User: How does a binder grip an exposed, greasy helix with charged residues along its rim? The target is a DUF4143 domain-containing protein from Euryarchaeota, and the design is a 72-residue minibinder.

Target: MKKFSGRVQDIGHDAENVAFLHCLIESSKDPLGKIFYWYDKNKNEVDIVMSYQSKLVPIEVKYRNSIGMKDLKGLVNFCKNYGIQSAFVVTKSMLEEKYVDDVKITFIPLWLFLLAY

Starting binder: MSLLERLLALLGIEVVSRDGDIRTLRFDLNKPYNNLDVALYLRRYRDDDGEFVVVDYVLRGDYVYVIYRRIA

Modelled complex:
Amino acid sequence: MKKFSGRVQDIGHDAENVAFLHCLIESSKDPLGKIFYWYDKNKNEVDIVMSYQSKLVPIEVKYRNSIGMKDLKGLVNFCKNYGIQSAFVVTKSMLEEKYVDDVKITFIPLWLFLLAY
Amino acid sequence: MSLLERLLALLGIEVVSRDGDIRTLRFDLNKPYNNLDVALYLRRYRDDDGEFVVVDYVLRGDYVYVIYRRIA
């Protein structure tokens, strides 16, 4: 059994890669499913947007213990621009739900995201 | 308690309910838990009575209760 390890910066990249691979596998269970990276001209980004069963699920990966509102800017902008009402932030340990401008943001640790979704 | 269940308990993971087609595992959020491989193996839970997959989770205090339903 291989464990993910490394320096703090390397751990963040590993977490993004693990979450991306997981979403790729899960999206492939829908023949029309797909996954992409999103960015706009204002430098907003969303790491993973999963298209599954005609719904878009935006997912940001912030594998750390501290996540502020500035970290959610790209995610919230995406949701507002495309009329999306629910999104995930995959975290190191944070587990909660918050509403930002009527968008439900689910903060979920990577281990639980992989286990449950 | 099986060997797997003993090993899981050392990681802060306990089987807290065996109710027919349902199993509930309790994850202790206060233990340093960074073993993603164990989480991936636990997408399917197997015991002497059957095989189960994750269907839900509930946060209660410092624990997450992960709920499994039988598939075999």

Model: It has to cover nonpolar surface without stranding charges away from water. All structures and binding outcomes here are computed, not measured. Each mutant edits the template, the best binder so far.

User: How does methionine in place of Pro32 affect binding?

Model: Neutral, as predicted. Proline has no steady contact, whereas methionine and nearby binder Leu29 now rest against target Trp111. The added contact brings no clear gain, so the template stays.

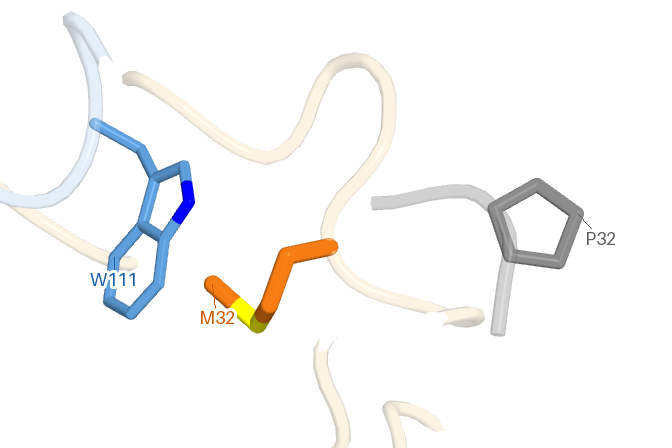
Methionine in place of Pro32 beside target Trp111, with the overlaid old side chain gray, the new orange and the target blue. These views use one predicted model apiece and draw its polar contacts as dashes; the discussion ignores those that don't recur across predictions.

User: Would binding suffer with tryptophan in place of Arg43?

Model: Yes, predicted binding suffers greatly. From helix 2, arginine makes a salt bridge with target Glu26 and a hydrogen bond to the backbone of target Leu114. Tryptophan is bulky and uncharged, which may explain why no reliable pose emerges.

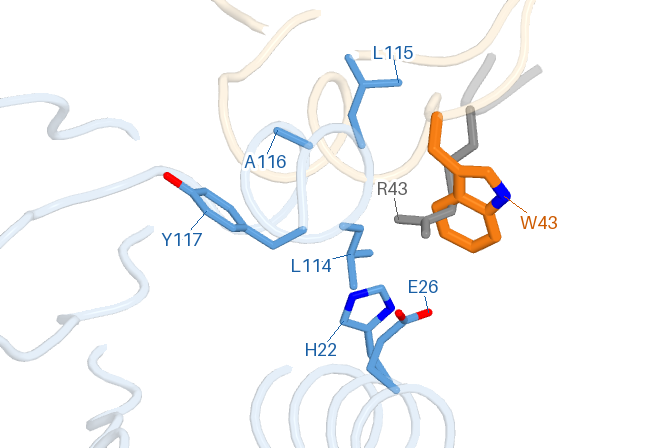
Tryptophan in place of Arg43, overlaid near target Glu26 and Leu114.

User: Is phenylalanine in place of Tyr57 deleterious?

Model: Yes, it is predicted to be. This strand 4 tyrosine lies against target Ile108, Leu112 and Ala116 and hydrogen-bonds to target Tyr117. Without its hydroxyl the pose is uncertain, suggesting that the bond matters.

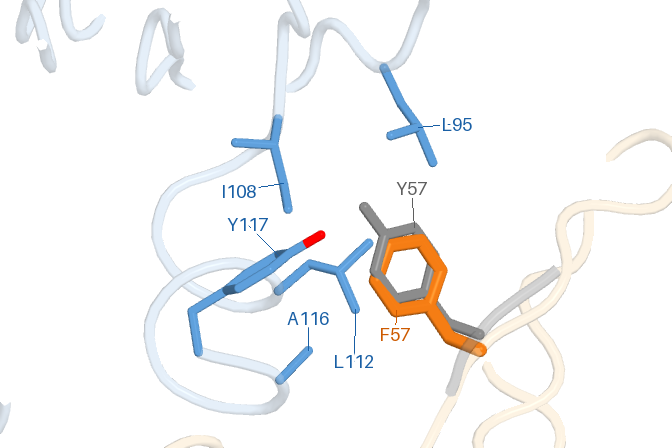
Phenylalanine in place of Tyr57, near target Leu112 and Tyr117.

User: Any penalty from threonine in place of Leu36?

Model: None; it's a predicted bonus. This helix 2 position trades contact with target Leu110 and Trp111 for target Leu114, perhaps because a smaller side chain fits more easily. Thr36 joins the template.

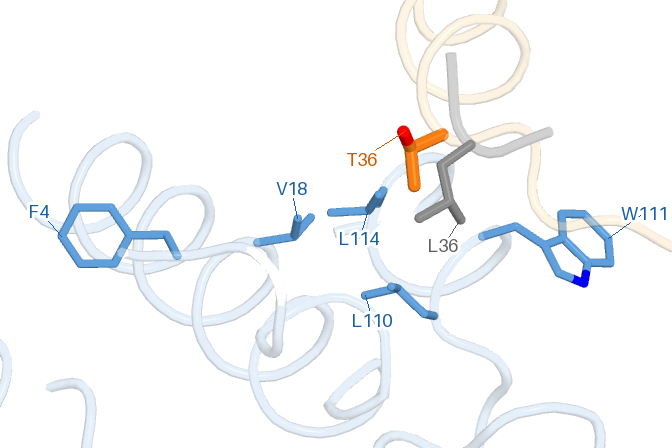
Threonine in place of Leu36, near target Leu110, Trp111 and Leu114.

User: Explain what glutamate in place of Tyr33 does.

Model: It impairs modelled binding. The loop tyrosine leans on target Trp111, while glutamate finds no steady partner in this mutant, apparently leaving that loss uncompensated.

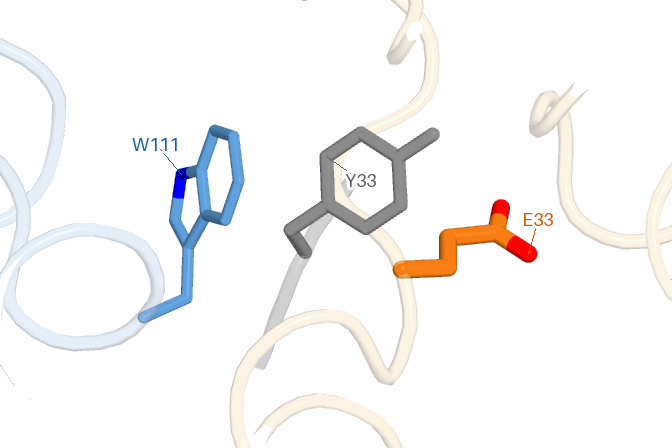
Glutamate in place of Tyr33, near target Trp111.

User: Is binding worse or better with histidine, isoleucine, methionine and phenylalanine in place of Phe27, Tyr33, Val54 and Val66, respectively?

Model: Far worse, by prediction, with no dependable pose. Together the original residues cover target Trp111, Leu115 and Ala116. Enlarging both valines may crowd that patch, but no edit is isolated.

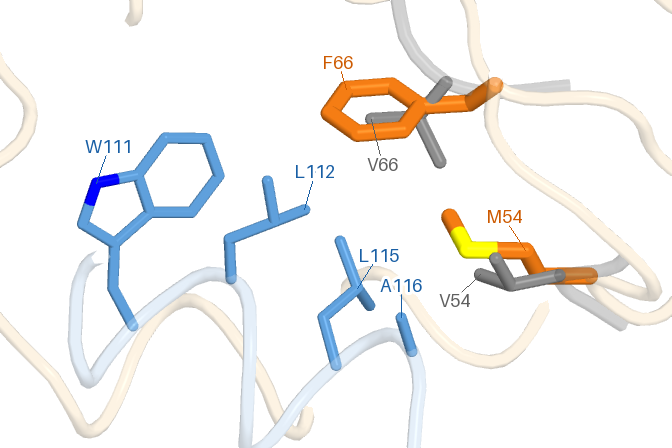
Methionine and phenylalanine in place of Val54 and Val66, near target Leu115 and Ala116.

User: What's the effect of serine, histidine and tryptophan in place of Leu42, Arg43 and Tyr57?

Model: Strongly negative, in the prediction. Binder Leu42 only grazes target Leu115, but the other two supply polar links to target Glu26 and Tyr117. Disturbing both could explain the unresolved pose.

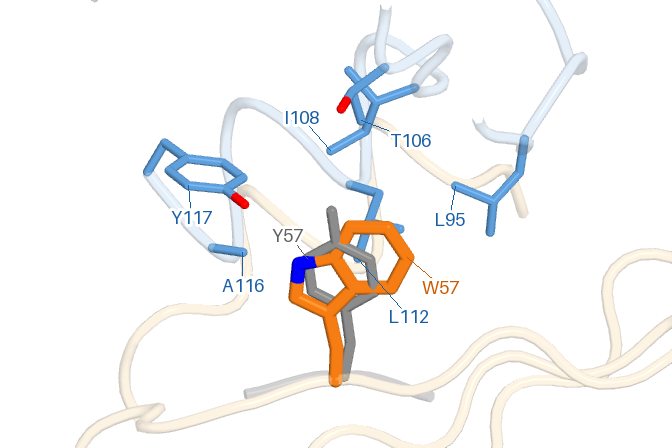
Tryptophan in place of Tyr57, overlaid near target Leu112 and Tyr117.

User: Would binding suffer with histidine, aspartate, asparagine and tryptophan in place of Phe27, Ala39, Arg43 and Val54?

Model: Yes, computed binding falls sharply, and the binder cannot be placed confidently. Possible causes include losing arginine's salt bridge and putting a charge where alanine meets target Trp111.

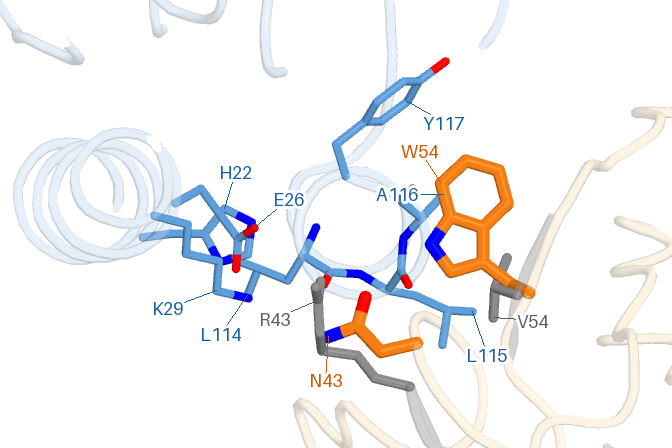
Asparagine and tryptophan in place of Arg43 and Val54, overlaid near target Glu26 and Leu115.

User: Are leucine, methionine, alanine and serine in place of Phe27, Leu29, Leu42 and Tyr57 deleterious?

Model: Yes, severely so in the prediction, which yields no trustworthy pose. The two original leucines hardly reach the target, so losing the aromatic rings against target Trp111 and Tyr117 seems the likelier cause.

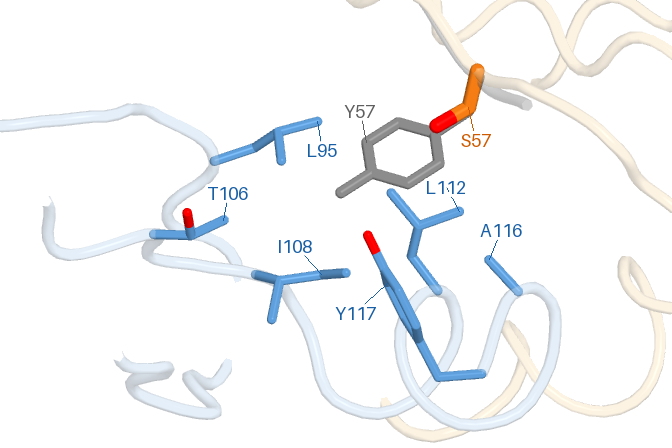
Serine in place of Tyr57, overlaid near target Leu112 and Tyr117.

User: Any penalty from leucines in place of Phe27 and Asn34, plus isoleucine in place of Leu40?

Model: Yes, a large predicted penalty, with the pose left in doubt. Leucine can reproduce neither phenylalanine's flat face against target Trp111 nor asparagine's side-chain polarity near its hydrogen-bond partner, target Tyr63. Each edit's share is unknown.

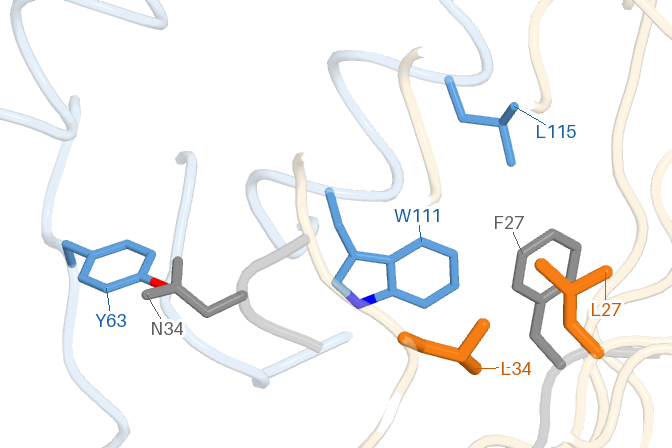
Leucines in place of Phe27 and Asn34, near target Tyr63, Trp111 and Leu115.

User: Explain what lysine, isoleucine and phenylalanine in place of Asn34, Ala39 and Leu59 do.

Model: They greatly impair predicted binding. The originals meet target Tyr63, Trp111 and Leu95, respectively. Every replacement is larger, so crowding is plausible, though there is no firm pose to confirm it.

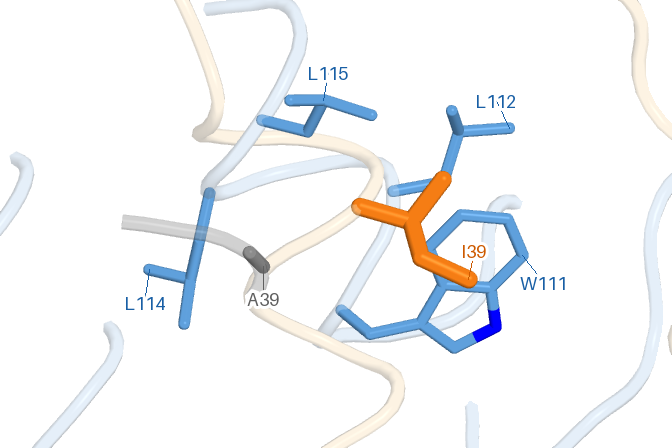
Isoleucine in place of Ala39, overlaid near target Trp111 and Leu115.

User: Is binding worse or better with lysine, tryptophan, methionine and leucine in place of Phe27, Tyr33, Arg43 and Tyr57?

Model: Much worse, as modelled, with no convincing pose. The groups bonding to target Glu26 and Tyr117 disappear, and lysine may bring a charge against target Trp111 and Leu115.

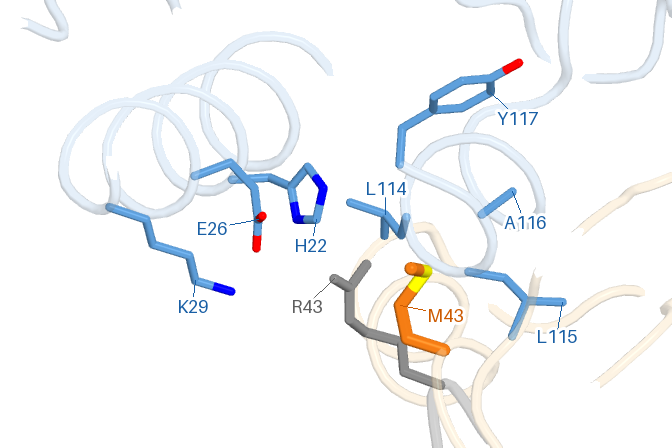
Methionine in place of Arg43, overlaid near target Glu26 and Leu114.

User: What's the effect of methionines in place of Leu29 and Pro32, glutamate in place of Tyr33 and glycine in place of Asn34?

Model: Strongly positive, by prediction, and all four loop edits enter the template. Met29 reaches target Leu95, Met32 covers target Trp111, and Glu33 forms a salt bridge with target Lys92. Gly34 gives up the hydrogen bond to target Tyr63. Elsewhere, binder Leu40 settles against target Leu114, while binder Tyr57 leaves target Ile108.

Alone, Met32 is neutral and Glu33 harmful in the predictions. Perhaps methionine takes over tyrosine's packing role while flexible glycine lets glutamate reach its partner, but the gain belongs to the combination.

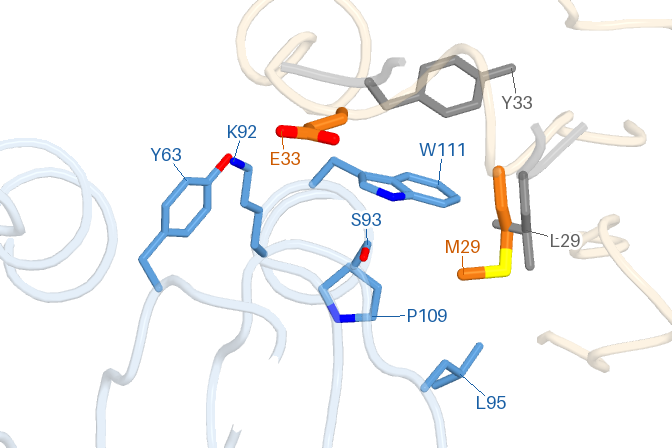
Glutamate and methionine in place of Tyr33 and Leu29, near target Lys92, Leu95 and Trp111.

User: Would binding suffer with arginine in place of Thr36 and phenylalanines in place of Leu59 and Tyr68?

Model: Yes, predicted binding suffers badly, and the pose becomes unreliable. Threonine now nestles against target Leu110 and Leu114, probably a poor home for a long, charged side chain. A ring beside target Leu95 could also interfere.

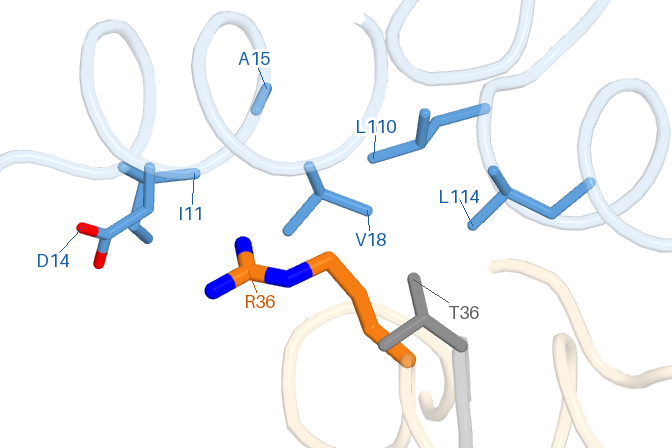
Arginine in place of Thr36, near target Leu110 and Leu114.

User: Are valines in place of Ala9 and Leu42, with tyrosine in place of Phe27, deleterious?

Model: Yes, highly deleterious as computed. Tyrosine still lies against target Trp111 and Leu115, and the other positions make little or no contact before or after. The contacts don't explain this loss.

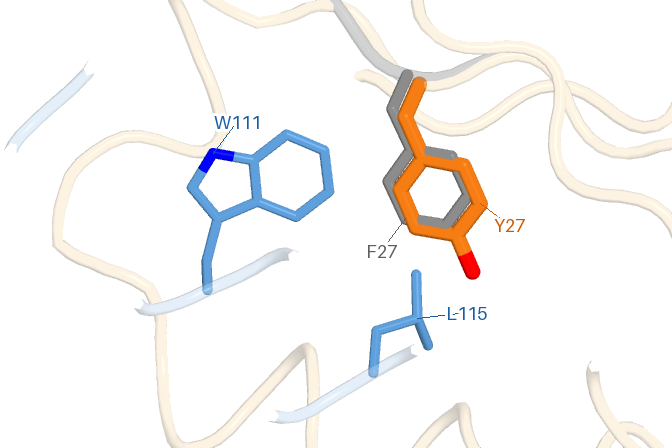
Tyrosine in place of Phe27, near target Trp111 and Leu115.

User: Any penalty from glutamine, glutamate and threonine in place of Asn35, Tyr41 and Val58?

Model: None; predicted binding improves, and the template takes all three. Position 35 still just brushes target Trp111, and the others have no steady contact, so the interface offers no clear reason.

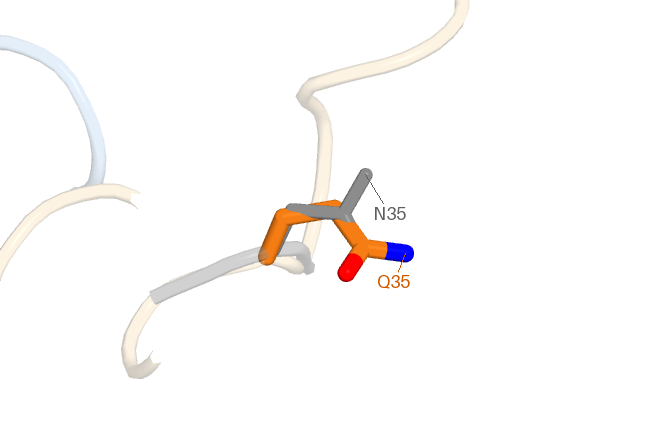
Glutamine in place of Asn35, with no target residue near enough to draw.

User: Explain what glutamate, isoleucine and histidine in place of Ala39, Leu42 and Tyr68 do.

Model: They sharply weaken expected binding, leaving the pose unsettled. Positions 42 and 68 only skim target Leu115 in the template, so suspicion falls on a carboxylate in alanine's small space against target Trp111.

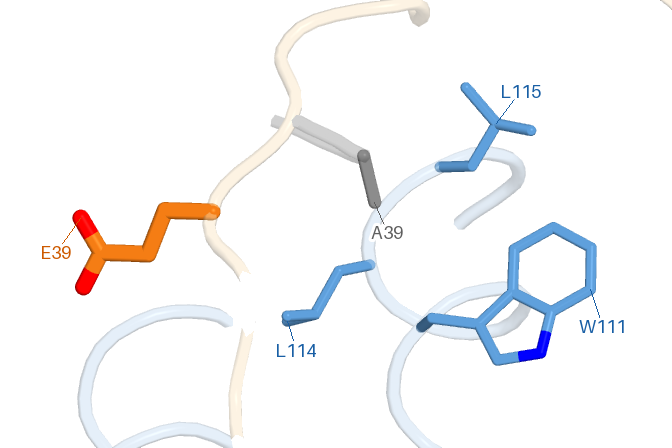
Glutamate in place of Ala39, overlaid near target Trp111 and Leu115.

User: Is binding worse or better with methionine, aspartate and threonine in place of Phe27, Gln35 and Ala39?

Model: Far worse, in the prediction. Methionine keeps phenylalanine's partners, and threonine adds target Leu114 and Leu115. However, aspartate makes no steady contact and binder Leu40 loses target Leu114. Touching more residues need not mean fitting better.

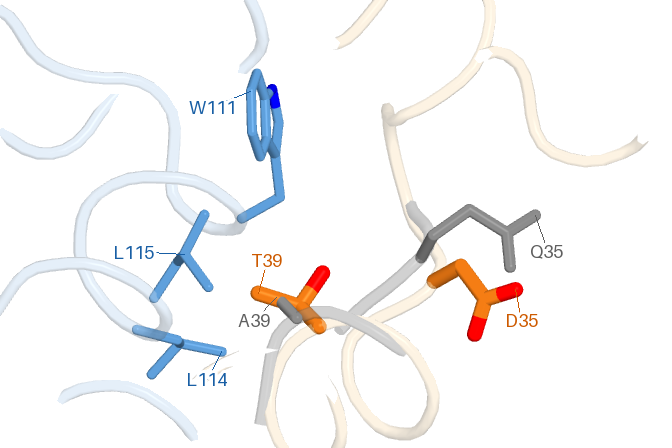
Threonine and aspartate in place of Ala39 and Gln35, with target Trp111, Leu114 and Leu115.

User: What's the effect of lysine, serine, isoleucine and threonine in place of Glu33, Gln35, Leu40 and Val64?

Model: Very negative, as modelled. Charge reversal removes the salt bridge to target Lys92, and positions 35 and 40 lose contact, although binder Met29 gains target Trp111. Threonine still meets target Trp111 and Leu112, possibly at the cost of burying a hydroxyl.

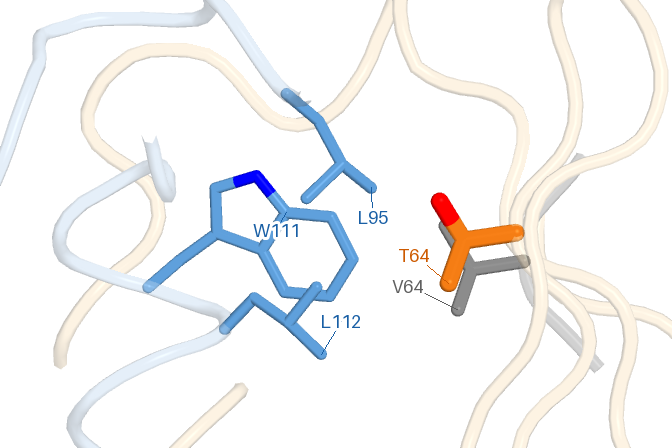
Threonine in place of Val64, near target Trp111 and Leu112.

User: Which design is best overall, and what does this target want?

Model: The best carries Met29, Met32, Glu33, Gly34, Gln35, Thr36, Glu41 and Thr58. It has a confidently modelled interface and is predicted to bind far better than the start.

Final binder: MSLLERLLALLGIEVVSRDGDIRTLRFDMNKMEGQTDVALELRRYRDDDGEFVVVDYTLRGDYVYVIYRRIA

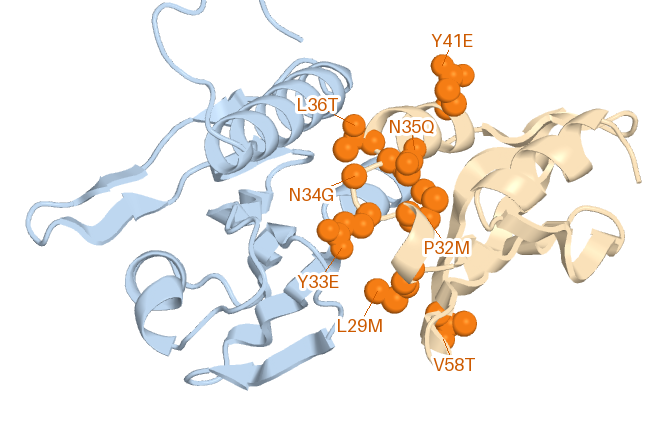
The final complex, with the target pale blue, the binder pale orange and side chains that differ from the start as orange spheres.

The predictions favor a closely fitted nonpolar face. Binder Phe27, Met32, small Ala39 and Val64 surround target Trp111, while binder Val54 and Val66 cover target Leu115. Binder Leu40 and compact Thr36 meet target Leu114, and binder Leu59 meets target Leu95.

At the rim, they favor matched polar partners: arginine at 43 for target Glu26, tyrosine at 57 for target Tyr117, and glutamate at 33 for target Lys92, provided the neighboring loop edits accompany it.

They disfavor removing those polar groups. Less certainly, because the evidence comes from combined edits, they also disfavor replacing binder Phe27, enlarging the sheet's contact valines, or adding bulk or charge at binder positions 36 and 39.